Mutating a minibinder against an archaeal YkgJ family protein

The target is an archaeal YkgJ family cysteine cluster protein, or possibly one domain of it: MMILCQPNELKLSCFGCCGNSYTNKKKIIRDIRKNTLEFENKKSLKSFMTRTTELRSSGICANLILKDEKFFCPGHPQLNKNIDYRNLDPDCHKEHICKTYSLFQTWNKEKQKQFLNFLKSKKLNSYAYSIRLDNNYLLEEFERGAKNQKD

The starting design is a 73-residue helical minibinder: GISYEDLRDRWRSLFREFALAAIAVELGEDVAANRARAAAVRRELLPVLRELLRMRGDEHYEHLIRRAEGYQQ

Predicted structure:
Amino acid sequence: MMILCQPNELKLSCFGCCGNSYTNKKKIIRDIRKNTLEFENKKSLKSFMTRTTELRSSGICANLILKDEKFFCPGHPQLNKNIDYRNLDPDCHKEHICKTYSLFQTWNKEKQKQFLNFLKSKKLNSYAYSIRLDNNYLLEEFERGAKNQKD
Amino acid sequence: GISYEDLRDRWRSLFREFALAAIAVELGEDVAANRARAAAVRRELLPVLRELLRMRGDEHYEHLIRRAEGYQQ
Repeated sequence: MMILCQPNELKLSCFGCCGNSYTNKKKIIRDIRKNTLEFENKKSLKSFMTRTTELRSSGICANLILKDEKFFCPGHPQLNKNIDYRNLDPDCHKEHICKTYSLFQTWNKEKQKQFLNFLKSKKLNSYAYSIRLDNNYLLEEFERGAKNQKD
Repeated sequence: GISYEDLRDRWRSLFREFALAAIAVELGEDVAANRARAAAVRRELLPVLRELLRMRGDEHYEHLIRRAEGYQQ
């Protein structure tokens, strides 16, 4: 799991890269609950990952589930001994990463830690975290605060 | 000729068969047979993806072609 996608230290999870053209919270959560029920009713991970390939009407990936207050794709290789079950979904853009994570990977360890502490101070739930990470609001707020601190 | 929708349905079925065989190899399931099946399905899949790329020019088809070509032999 990518550090910012499943930051265990913050007990947060992100679905931002698992969809696009998101509608609203009500529709997104409805569709994630539907996905989760479908996951619970399938006999295998293979059958779950091959059941459909299109985004839900809310914009969320049909494979994205919510379990134990965490958003995740059960096909992710980090959950499956490096076997990537996302390959069964030909519409998954698994190589895509968000701008915030792309920049985070270029920062030194001190700046990475500062960003994680900033995120902790925001006391976010995972839904708000997902939306604000995906739309770069958290990145921009962090960079604005860092600039002011230097002044 | 063949419609975009028919060709799209064909590649999606072939890609699923390819991915299932490739995953079975990674799991150690019937390795020789599934390796042969993945290779055979890839031979049918790649021309279909290339035709779809010509028809629509979608970058996603380029990524799918690279994934299929990159499958270890």

The site combines the target's Lys46, Thr50 and Thr53 with a stretch from Asn82 to Glu95. The binder's first helix lies across target residues Ile83, Tyr85, Leu88 and Pro90, while its third helix meets the loop from Pro90 to Glu95. All structures and binding effects here are a model's predictions, plausible perhaps, but not measured.

The first mutant combines L20K, I23E and H60F, and computed binding drops sharply. In the parent sequence, Leu20 touches the target's Lys46 and Leu88, Ile23 covers its Ile83, Tyr85 and Leu88, and His60 hydrogen-bonds to its Pro90 backbone. The mutant has no reliable placement. Putting two charges on a greasy patch may be costly, as may losing that bond.

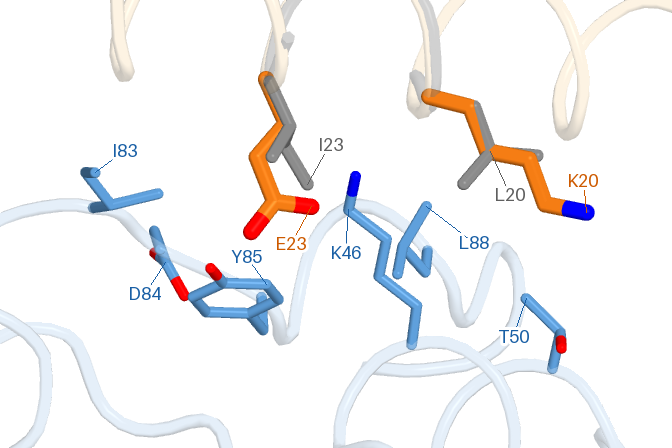
I23E and L20K, overlaid on the parent's pose near target Lys46, Ile83, Tyr85 and Leu88, with old side chains gray, new ones orange and target residues blue. In every panel, a dashed line is a polar contact in that particular model; only those that persist from model to model count as bonds in the text.

With D9R, W11F and L27Q, computed binding goes up. Leu27 only rested against the target's Ile83, whereas Gln27 keeps that contact and hydrogen-bonds to its Lys46 and Tyr85. An amide seems well suited to this polar rim. Phe11 sits on target Pro90 as Trp11 did, and position 9 has no lasting contact either way. The binder's Arg8 also gains a salt bridge to target Asp91, and Arg12 reaches Pro90. The three mutations share the credit, and this becomes the parent sequence.

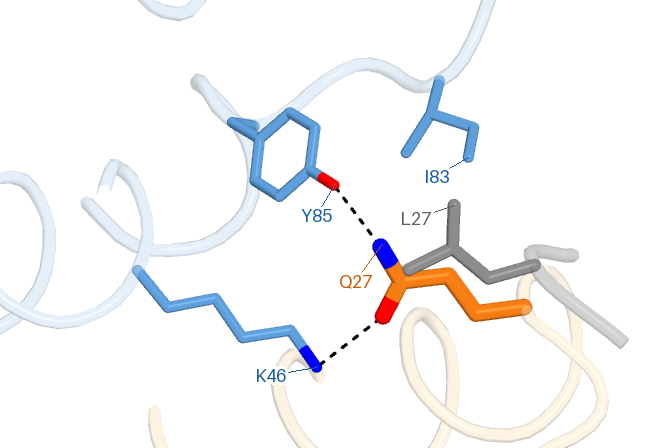
L27Q with target Lys46, Ile83 and Tyr85.

R12Y with F15K scores far below the parent sequence. Both original residues lean on the target's Pro90, and Arg12 also bonds to its Thr53 backbone and pairs with Asp91. The model cannot settle on a pose, perhaps because tyrosine cannot form that salt bridge and lysine is a poor cover for a proline ring.

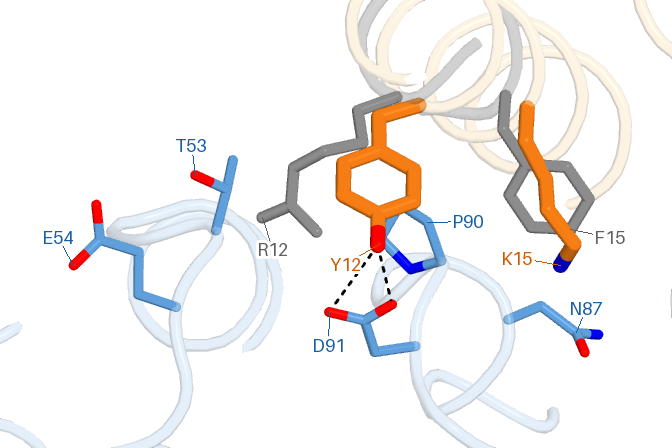
R12Y and F15K with target Thr53, Pro90 and Asp91.

L20R and H60E send computed binding steeply down, leaving no trustworthy pose. Arginine brings charge to where Leu20 met the target's Thr50 and Leu88. On the third helix, glutamate cannot ordinarily donate His60's hydrogen bond to the target's Pro90 backbone, and its Asp91 may repel the acid.

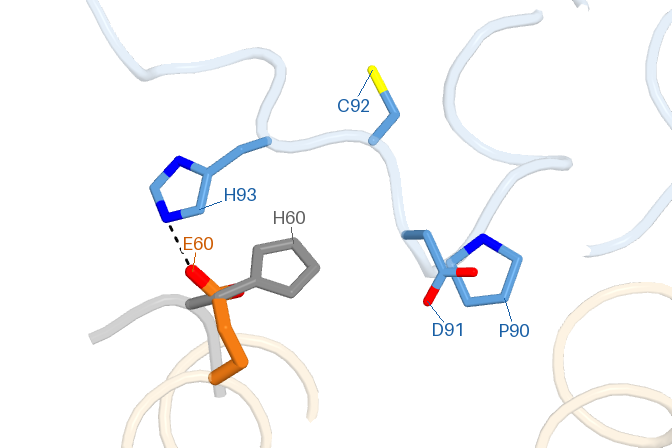
H60E with target Pro90, Asp91 and His93.

For R12K plus I23V, computed binding goes down. Lys12 contacts the target's Thr53 and pairs with Glu54, giving up Pro90 and Asp91. The shorter Val23 keeps target Tyr85 and Leu88 but misses Ile83, and the binder's Ala19 loses target Asn87. These conservative swaps seem to leave the site less well covered.

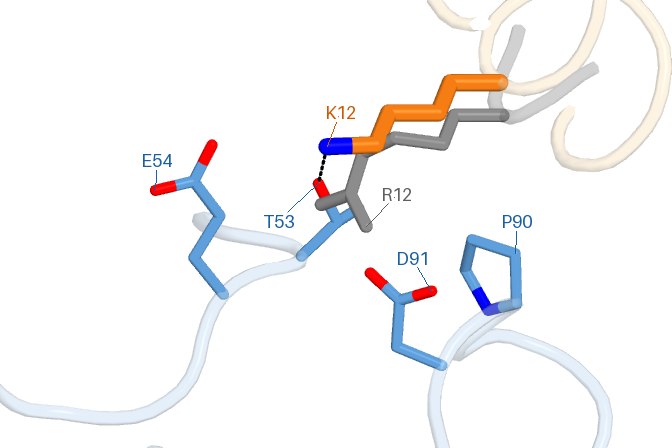
R12K with target Thr53, Glu54, Pro90 and Asp91.

A mutant carrying L20H and E26D scores below the parent sequence. His20 holds on to the target's Leu88 but not Thr50, and the binder's Glu29 loses its salt bridge to target Lys46. Those losses may outweigh Asp26 settling against target Ile83, which Glu26 only grazed.

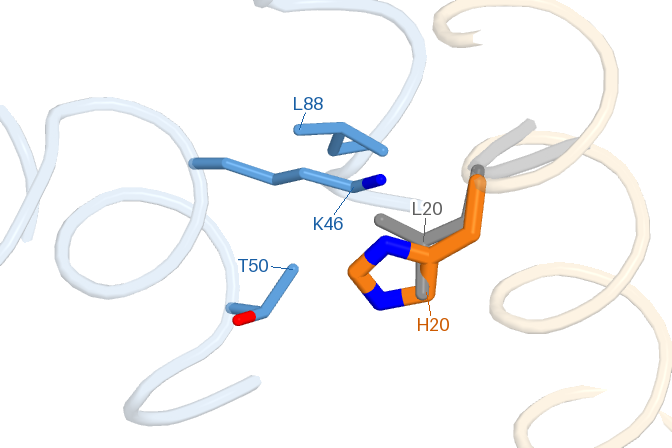
L20H with target Lys46, Thr50 and Leu88.

I23G, E29W and L64F together cut computed binding heavily, and the pose becomes uncertain. Glycine removes the side chain covering the target's Ile83, Tyr85 and Leu88, and tends to loosen helices. Tryptophan cannot replace loop residue Glu29's salt bridge to target Lys46, and phenylalanine adds bulk where Leu64 brushed target Pro90. Any of these could contribute.

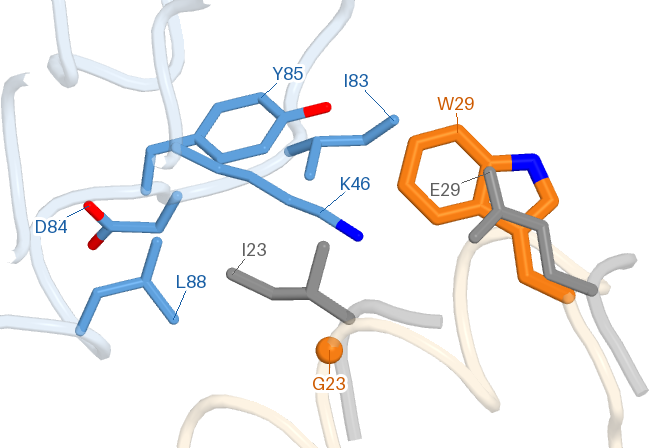
I23G and E29W with target Lys46, Ile83, Tyr85 and Leu88.

F11V with R67K lands far below the parent sequence. Val11 no longer reaches the target's Pro90. Arg67 hydrogen-bonded to target Asn87 and the Cys92 backbone, lay along Lys94 and paired with Glu95. Lys67, lacking arginine's broad, branched tip, keeps only the Asn87 bond and an unhelpful closeness to positive Lys94. New polar contacts from the binder's Arg12, His60 and His63 apparently cannot compensate.

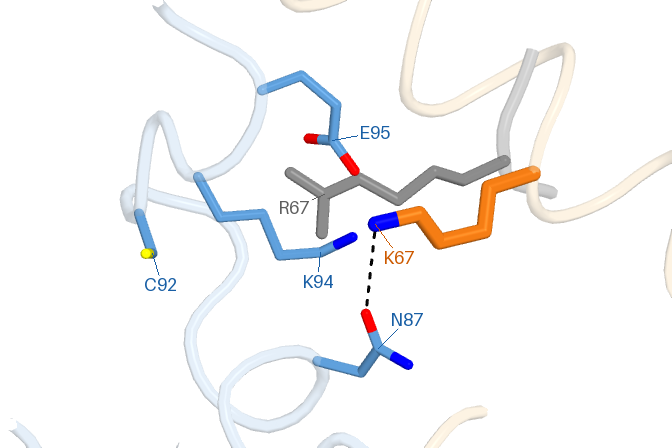
R67K with target Asn87, Cys92, Lys94 and Glu95.

Computed binding falls with R16M and L64I. Arg16 bonded to the target's Leu88 backbone and touched Pro90, while Met16 simply rests on Thr50. Ile64 skims target Pro90 much as leucine did. The binder's Phe15 picks up target Asn87, but Arg67 lets go of the Cys92 backbone, so lost hydrogen bonds are a possible explanation.

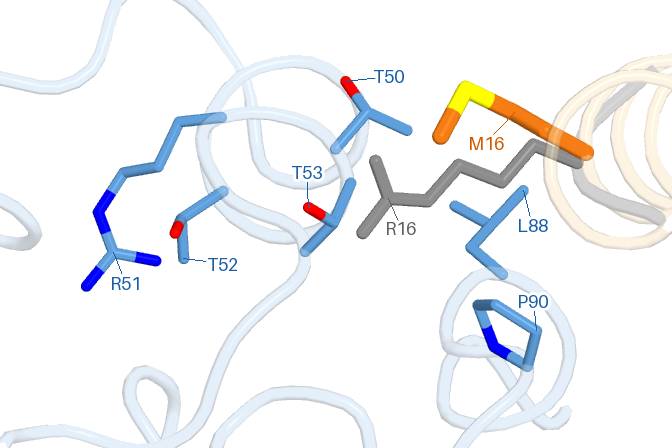
R16M with target Thr50, Leu88 and Pro90.

L20A and R67E leave computed binding about level. Ala20 hardly reaches the target's Leu88. Glu67 abandons arginine's network but turns the like-charge encounter with target Lys94 into a salt bridge, and the binder's His60 gains a bond to target Glu95. Gains and losses may cancel. The parent sequence stays as it is.

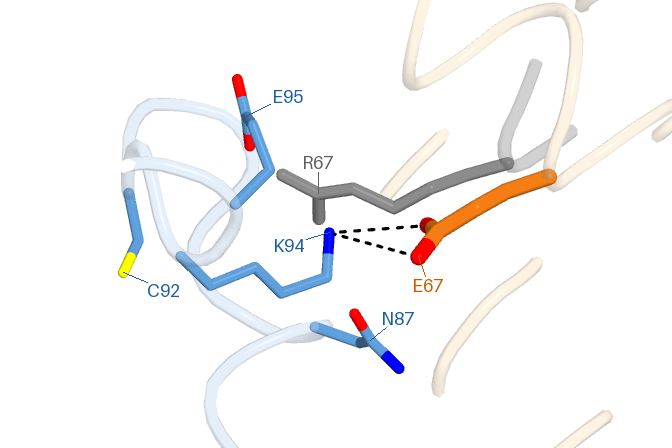
R67E with target Asn87, Cys92, Lys94 and Glu95.

The F15M and R43E mutant scores above the parent sequence. Flexible, nonpolar Met15 sits on the target's Pro90, as phenylalanine did. Position 43, on the second helix, has no steady contact before or after, and the binder's Arg67 actually loses its bond to the target's Cys92 backbone. The contacts do not explain the gain. Both mutations pass into the new parent sequence.

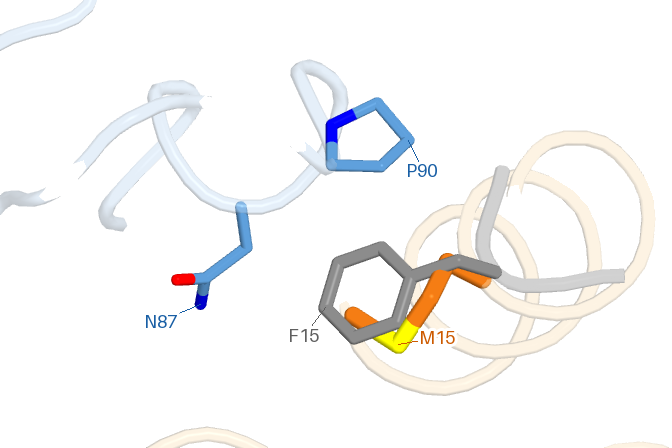
F15M with target Asn87 and Pro90.

Combining R16Y, I23L and H60E brings computed binding far down, with no dependable pose. Tyrosine puts a rigid ring where Arg16 now touches the target's Thr50, and leucine reshapes the side chain over its Ile83, Tyr85 and Leu88. Glu60 again removes a donor to the target's Pro90 backbone, though the causes cannot be separated.

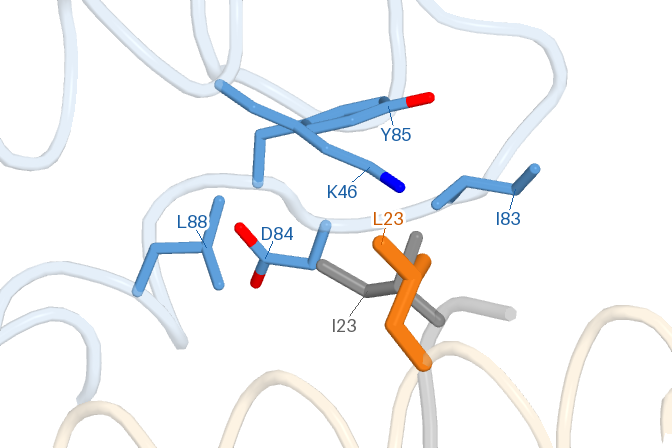
I23L with target Ile83, Tyr85 and Leu88.

A19E, L20S and I23M score below the parent sequence. Met23 keeps all three of isoleucine's partners, but Glu19 retains only target Asn87, and Ser20 scarcely touches target Leu88. Leaving that leucine without nonpolar neighbors probably hurts. The binder's Arg67 also loses target Asn87, Lys94 and Glu95, although His60 gains a bond to Glu95.

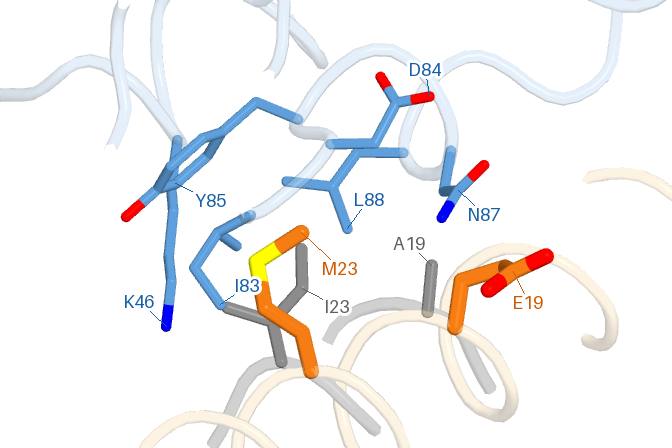
I23M and A19E with target Ile83, Tyr85, Asn87 and Leu88.

Under L64D and R67K, computed binding plunges. Asp64 loses leucine's light touch on the target's Pro90. Lys67 still pairs with target Glu95, but drops the Asn87 bond and stays near Lys94 without packing against it. The binder's His60 trades its bond to the target's Pro90 backbone for one to His93, suggesting a poorer grip on this loop.

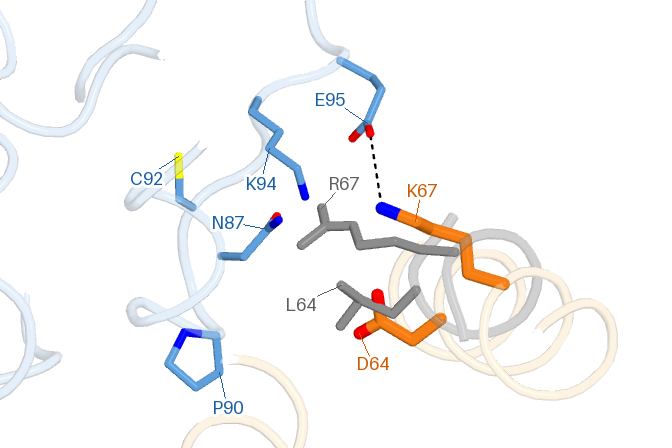
R67K and L64D with target Asn87, Pro90, Lys94 and Glu95.

L20R, E26R and H60E score far below the parent sequence, and the model finds no convincing placement. Arg20 would sit by the target's positive Lys46 and greasy Leu88, while Arg26 reverses the charge beside its Ile83. Glu60 is again a suspect, being an acid next to target Asp91, but it is never tested alone.

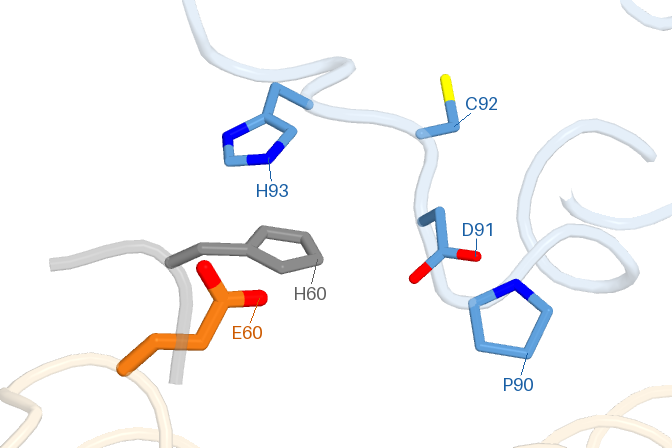
H60E with target Pro90, Asp91, Cys92 and His93.

Pairing I23R with E29A produces a large fall in computed binding and no firm pose. Glu29 makes only glancing contact with the target's Lys46 in this parent sequence, so the likelier cause is arginine's charge arriving on the target's Ile83, Tyr85 and Leu88.

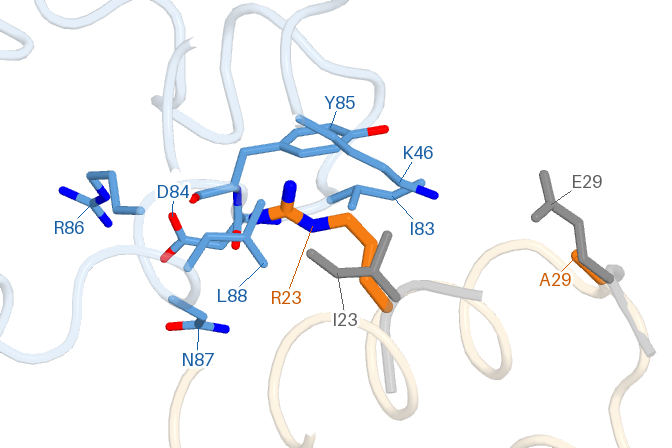
I23R and E29A, overlaid on the parent's pose near target Lys46, Ile83, Tyr85 and Leu88.

The best design carries D9R, W11F, F15M, L27Q and R43E. Its predicted binding is far above the start's, with a confidently modelled interface: GISYEDLRRRFRSLMREFALAAIAVEQGEDVAANRARAAAVREELLPVLRELLRMRGDEHYEHLIRRAEGYQQ

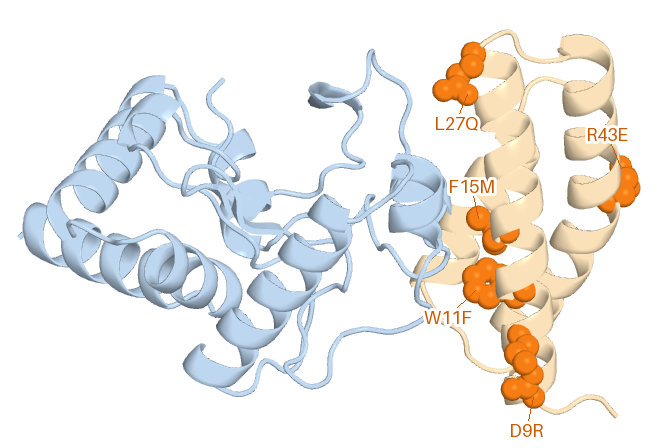
The final complex, with the target pale blue, the binder pale orange and side chains that differ from the start as orange spheres.

So what does this target want? Mutations always come in groups, so each preference is an inference. The predictions favor nonpolar cover at two spots: the binder's Ala19, Leu20 and Ile23 over the target's Ile83, Tyr85 and Leu88, and its Phe11 and Met15 over target Pro90. Around these they favor polar partners, with Gln27 for target Lys46 and Tyr85, Arg8 and Arg12 for Asp91, and His60 for the Pro90 backbone. Arg16 is worth keeping near target Thr50, as is Arg67 for target Asn87 and Glu95, although glutamate at 67 is tolerated alongside Ala20.

The predictions argue against charges at binder positions 15, 19, 20 and 23, much smaller side chains at 11 or 23, acids at 60 or 64, and lysine in place of Arg12 or Arg67.